# Designing a minibinder for a DUF424 protein

The target is a DUF424 domain-containing protein from a Thermoprotei archaeon.

Target sequence: MPSQPSNAGKDPQTKAKSEKLFFVKVHSHGADVVVAVCDRELLGKNFTEGDFVLEIREEFYGGKLATFDEVYELMRTATIVNVIGEKIVGELVRRKIIEEEALIHICGIPHVQIITV

Starting binder sequence: MIFINIIIRQDDPEILRELLRIFRRIIRSISEAEDPEEIRNIVDEFVSSYENDDNEAERRFVRRLKLIFSEEQFFTIIFRRRRRRR

Modelled complex:
Amino acid sequence: MPSQPSNAGKDPQTKAKSEKLFFVKVHSHGADVVVAVCDRELLGKNFTEGDFVLEIREEFYGGKLATFDEVYELMRTATIVNVIGEKIVGELVRRKIIEEEALIHICGIPHVQIITV
Amino acid sequence: MIFINIIIRQDDPEILRELLRIFRRIIRSISEAEDPEEIRNIVDEFVSSYENDDNEAERRFVRRLKLIFSEEQFFTIIFRRRRRRR
Repeated sequence: MPSQPSNAGKDPQTKAKSEKLFFVKVHSHGADVVVAVCDRELLGKNFTEGDFVLEIREEFYGGKLATFDEVYELMRTATIVNVIGEKIVGELVRRKIIEEEALIHICGIPHVQIITV
Repeated sequence: MIFINIIIRQDDPEILRELLRIFRRIIRSISEAEDPEEIRNIVDEFVSSYENDDNEAERRFVRRLKLIFSEEQFFTIIFRRRRRRR
């Protein structure tokens, strides 16, 4: 029953130890800026549904870890946004940045791309 | 077969209508493709056909579609349907 130091005991016991952080990577390609975002836990994973493989590639999504607000600021500057994951997509829908009807689901994982022209 | 839906942000409704028409055309063309190389070829031909288009928004849109559909570094979904036929 001995507990950790008292200052740590005042935290919500770190049950939400990690903030909701997302991987975000910015790619420049000529005049285009592509912002790729995925849920933290998805990076590097592969999923299969029938004839399709969903690949959450580190080279595309594996940038820095960022809060939603940081991700959103980067998204606002992009000409193309690629977002995948239940958590990041859920935040975008909850904040009414995108509509649920714009989503597709691949292997049960929501995915959306946005092009600004 | 491709599972893609794209949000297009454009404030001019006449321009948006044309971009949606373009999007539907290219999606129909690539939905019958059986592998990524065939998709790439279809998209490259599509981009070529807009190279001298007078409408800058249409040229930019098609260029961005090329990034999404044919640049390997941007692929999220990979087909695994049939053996190669080439």

All structures here are modeled, and the effects on binding are estimates that no experiment has tested.

## The helix contacts and neighboring loops

Trial 1. What do the binder substitutions F3P, R64K and L67I do together?

Prediction: Computed binding goes up, and this becomes the parent sequence. In the binder's third helix, Lys64 keeps arginine's salt bridge to target Asp32 but loses its hydrogen bond to the Thr116 backbone. Ile67 meets the same residues as leucine, and loop residue Pro3 still touches target Phe52. These contacts leave the gain unexplained.

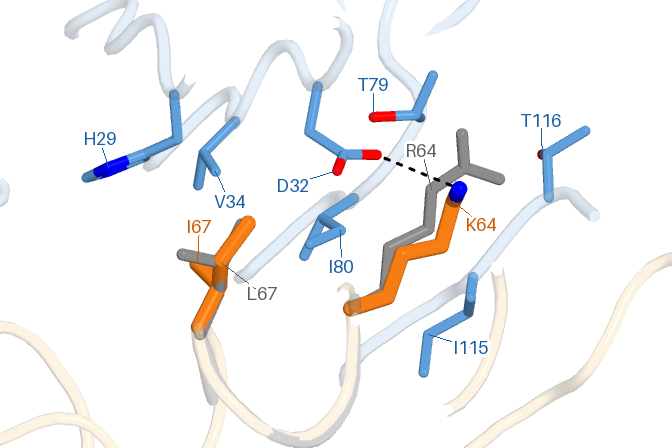
R64K and L67I near target His29, Asp32, Ile80 and Ile115, with old side chains gray, new ones orange and target residues blue. Dashes in these pictures mark polar contacts in a single prediction; only those that persist from model to model count as bonds in the text.

Trial 2. How does the binder fare with I4F and I78D, both in loops?

Prediction: Computed binding is about the same, so the parent sequence stays. Both isoleucines only graze the target. Their replacements sit closer, Phe4 against target Gln113 and Asp78 against target Val53, without a net benefit.

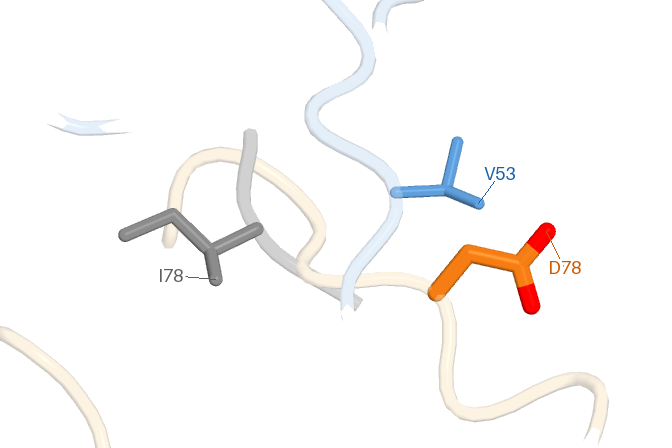
I78D beside target Val53, with the old binder overlaid on the new pose.

Trial 3. What follows from Q10E, R60L and I68F?

Prediction: This is a poorer predicted binder and is dropped. Loop position 10 loses its hydrogen bond to the target's Val117 backbone, and helix position 60 loses a faint contact there. Phe68 keeps target Ile115 but trades Ile80 for Gln113. A ring may fit this aliphatic patch less well, though no substitution is isolated.

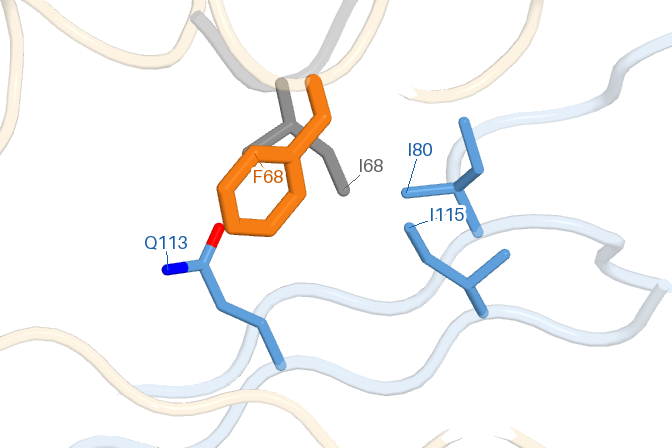
I68F with target Ile80, Gln113 and Ile115.

## The strand edges

Trial 4. What happens with Q73P and T76Q?

Prediction: Computed binding holds about level, and neither is kept. Loop residue Pro73 stays against target Phe60 but lacks glutamine's hydrogen bond to Gln113. In the binder's second strand, position 76 exchanges backbone pairing with target Glu55 for contact with Phe60. A new hydrogen bond from binder Glu71 to target His29 may offset the losses.

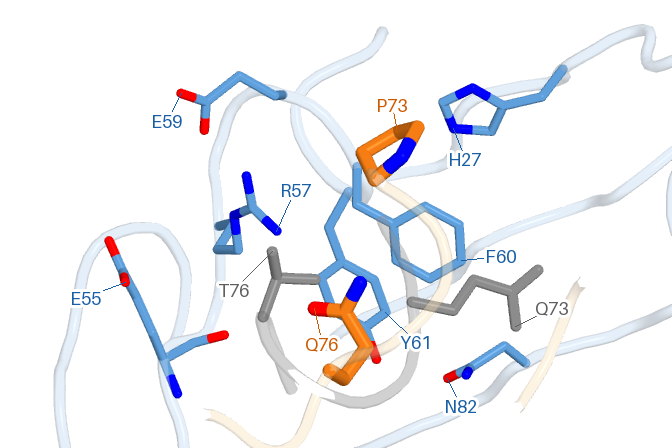
Q73P and T76Q near target Glu55 and Phe60, with the old binder overlaid on the new pose.

Trial 5. What if I78D is paired with I6A?

Prediction: The pair is predicted to stabilize the complex and joins the parent sequence. Despite its size, loop residue Ala6 retains target Ile115 and adds Gln113. Asp78 pairs its backbone with target Asp51, while binder Thr76 pairs with Val53. Better strand alignment may contribute, but the earlier neutral trial with I78D cautions against crediting aspartate alone.

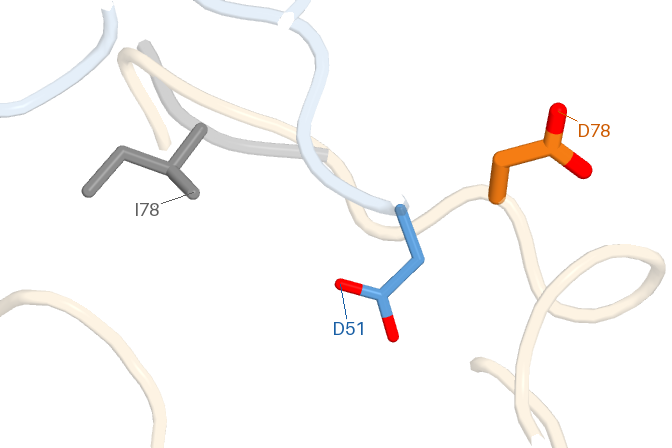
I78D beside target Asp51, with the old binder overlaid on the new pose.

Trial 6. How do R9Q, in the first strand, and L19Y, in the first helix, affect the complex?

Prediction: Computed binding goes down sharply, and both are discarded. Gln9 preserves the backbone pairing and adds a hydrogen bond to target Thr116, while Tyr19 still meets target Val117. Elsewhere, binder Lys64 and Arg82 lose close packing with target Asp32 and Asp51, respectively. These modest changes hardly explain so large a drop.

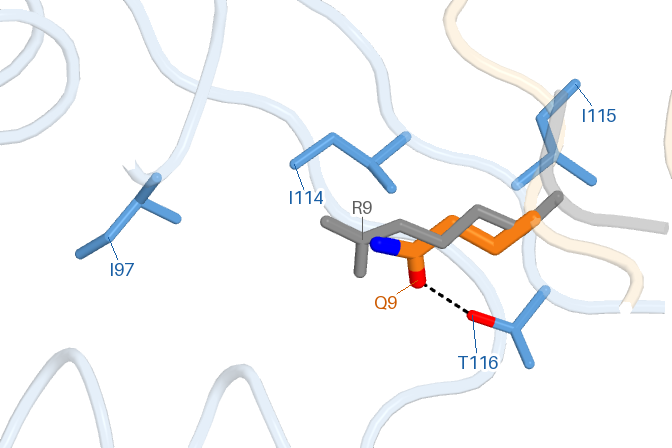
R9Q with target Ile97, Ile114, Ile115 and Thr116.

Trial 7. What is the effect of Q10M with T76P?

Prediction: Predicted stability is essentially unchanged, so the parent sequence stands. Met10 replaces a hydrogen bond to target Val117 with nonpolar contact. Pro76 rests against target Leu54, and its backbone pairing moves from Val53 to Glu55. Proline cannot donate a backbone hydrogen bond, but its carbonyl can still accept one.

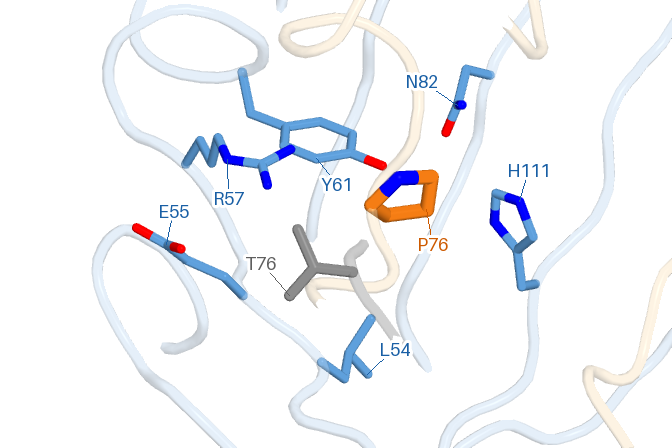
T76P near target Leu54 and Glu55, with the old binder overlaid on the new pose.

Trial 8. What do the loop substitutions N5Q and Q10T do?

Prediction: The result is a better predicted binder and the new parent sequence. Gln5 lies against target Ile104, as asparagine does. Thr10 gives up the hydrogen bond to target Val117, so that bond appears dispensable. The gain may be indirect, since binder Ile4 now reaches target Phe52 and binder Lys64 reaches Val117.

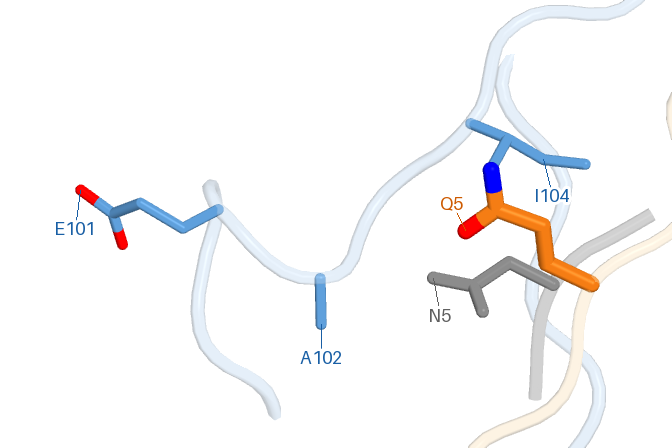
N5Q with target Glu101, Ala102 and Ile104.

Trial 9. What comes of I7V, T76Q and R81A?

Prediction: They are predicted to destabilize the complex and are not kept. Strand positions 7 and 76 retain their backbone pairing but lose target Ala102 and Glu55, respectively. In the last helix, Ala81 lacks arginine's hydrogen bond to the target's Gly50 backbone and scarcely reaches Asp51. Shortening side chains 7 and 81 plausibly costs useful contact.

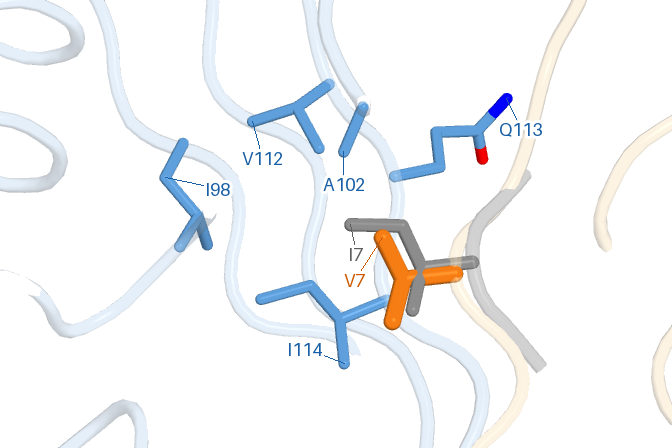
I7V near target Ala102, Gln113 and Ile114.

## The aromatic patch and surrounding surface

Trial 10. How does the binder respond to E72S and F74Q, in the loop before its second strand?

Prediction: Computed binding goes down, leaving the parent sequence in place. Phe74 nestles against target Phe60, Tyr61 and His111, whereas Gln74 hydrogen-bonds to target Asn82 and His111. Ser72 picks up contact with target Phe60. The polar bonds seem an inadequate replacement for ring packing, although serine may share responsibility.

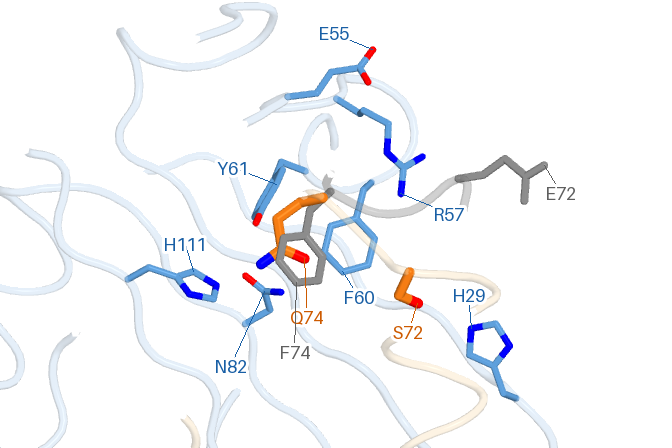
F74Q and E72S near target Phe60, Tyr61, Asn82 and His111.

Trial 11. What happens when A6K accompanies R82A?

Prediction: This is a far poorer predicted binder and is set aside. Lys6 keeps alanine's neighbors, target Gln113 and Ile115. In the last helix, Ala82 loses arginine's salt bridge to target Asp51 and has no lasting contact. The binder also shifts position, so both the lost charge pair and the added bulk at position 6 are possible causes.

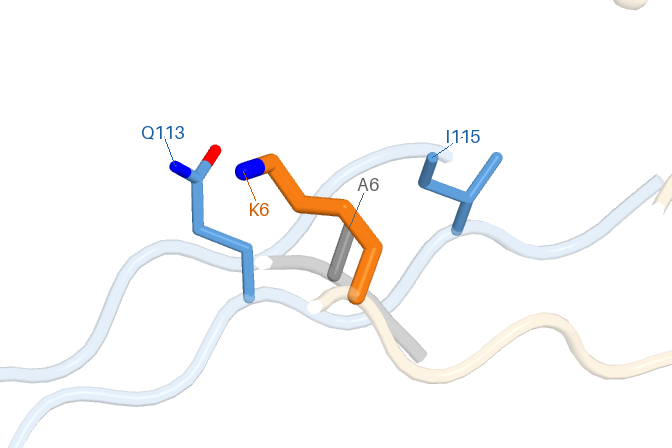
A6K with target Gln113 and Ile115.

Trial 12. What do the aromatic substitutions I2F, E71W and T76W bring?

Prediction: Computed binding falls, and none is carried forward. Loop residue Phe2 loses isoleucine's contact with target Phe52, and Trp71, also in a loop, only brushes target Arg57. Trp76 stays paired with target Val53 but leaves Glu55, which also loses its backbone pairing with binder Phe74. The added rings apparently find little surface to cover.

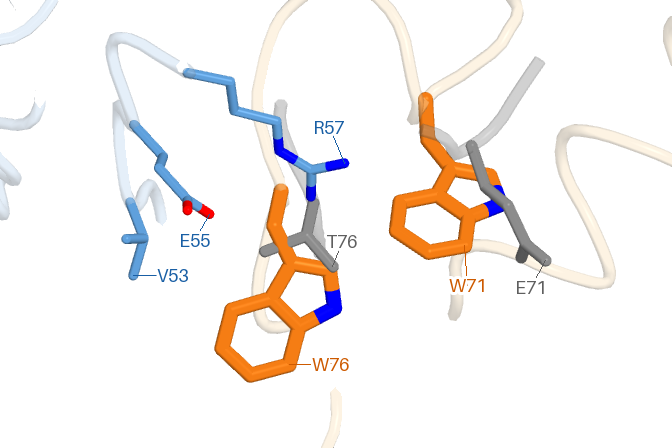
T76W and E71W with target Val53, Glu55 and Arg57.

Trial 13. How do I8M, in the first strand, and R60F, in the third helix, fare?

Prediction: They are predicted to destabilize the complex greatly and are rejected. Met8, like isoleucine, only skims target Ile115, and binder position 60 loses its slight contact with target Val117. The direct contacts do not explain the drop. An effect on the binder's own fold is possible.

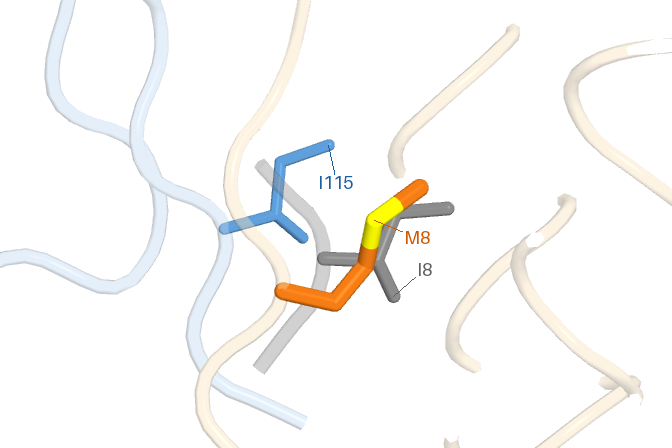
I8M beside target Ile115.

Trial 14. What results from Q5G, F61L and F74L?

Prediction: Computed binding goes down steeply, so the parent sequence stays. Gly5 largely lets go of target Ile104, and helix residue Leu61 keeps target Val117 but loses Ile115. Leu74 loses both the aromatic patch and the backbone pairing with target Glu55. All three reduce packing, so the cost may be shared.

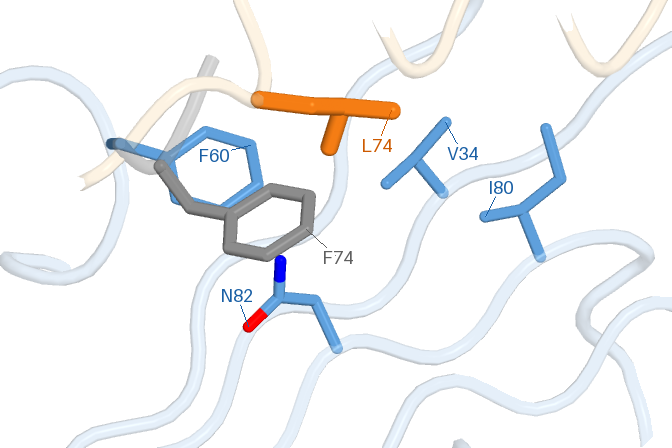
F74L near target Val34, Phe60, Ile80 and Asn82, with the old binder overlaid on the new pose.

Trial 15. What about R60E with F74Y?

Prediction: This is a comparable predicted binder and is not adopted. Tyr74 preserves phenylalanine's contacts and adds a hydrogen bond to target Gln113. Binder Glu60 remains at the fringe of target Val117 despite the charge reversal. Set beside the glutamine and leucine variants, this suggests that an aromatic ring matters at position 74.

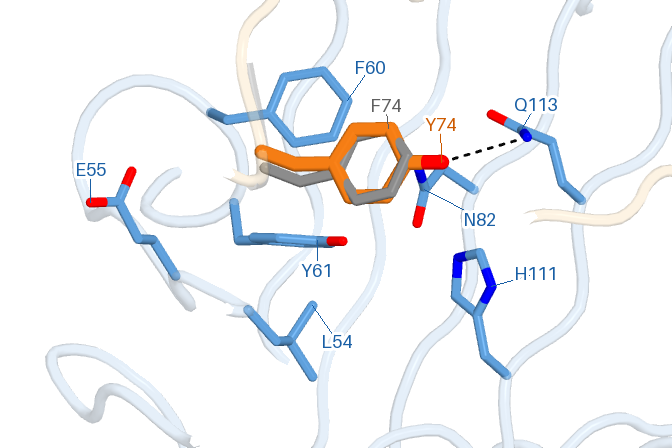
F74Y near target Phe60, Tyr61, His111 and Gln113.

## The strand ends and charged rim

Trial 16. What do the strand substitutions R9Y and I77K do?

Prediction: They make a poorer predicted binder and are dropped. Tyr9 keeps the backbone pairing and adds contact with target Thr116. Position 77 moves from target Asp51 to Phe52, with no salt bridge from the lysine. Binder Asp78 and Arg81 also loosen against Asp51, which may contribute, as may the loss of Arg9.

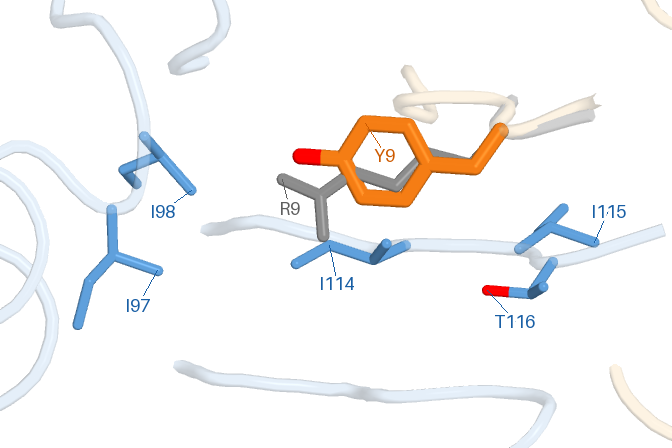
R9Y near target Ile114, Ile115 and Thr116.

Trial 17. How does the complex respond to E72R and R82N?

Prediction: Computed binding drops sharply, and neither is kept. Binder Arg72 places a positive charge near target Arg57, where glutamate offers an opposite one. Binder Asn82 loses the salt bridge to target Asp51. Repulsion and lost attraction probably combine, and both trials that remove Arg82 show large predicted losses.

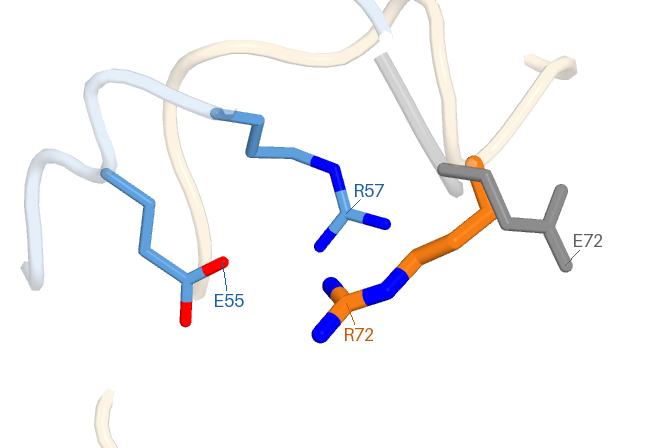
E72R with target Glu55 and Arg57.

## The whole interface

The best design comes from trial 8 and is a far better predicted binder than the start. It carries F3P, Q10T, N5Q, I6A, R64K, L67I and I78D.

Final binder sequence: MIPIQAIIRTDDPEILRELLRIFRRIIRSISEAEDPEEIRNIVDEFVSSYENDDNEAERRFVRKLKIIFSEEQFFTIDFRRRRRRR

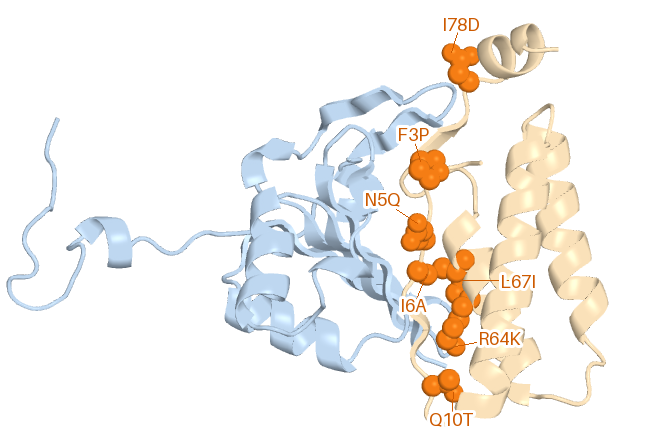
The final complex, with the target pale blue, the binder pale orange and side chains that differ from the start as orange spheres.

Because substitutions come in groups, preferences at single positions are inferences. The predictions favor backbone pairing along two target edges: binder Ile7 and Arg9 with target Gln113, Ile115 and Val117, and binder positions 74, 76 and 78 with target Glu55, Val53 and Asp51.

Around that framework, they favor phenylalanine or tyrosine at binder position 74 for the aromatic patch, and nonpolar binder residues Leu19, Phe61, Ile67 and Ile68 over target Ile80, Ile115 and Val117. Positive side chains suit the target's acidic spots, with binder Lys64 at Asp32 and binder Arg81 and Arg82 near Asp51. Alanine suffices at position 6, and Ile8 and Arg9 seem best retained.

The predictions argue against shrinking binder positions 7 or 61, removing the ring at 74 or the charge at 82, placing a positive charge beside target Arg57, and adding bulky rings where they find little target surface.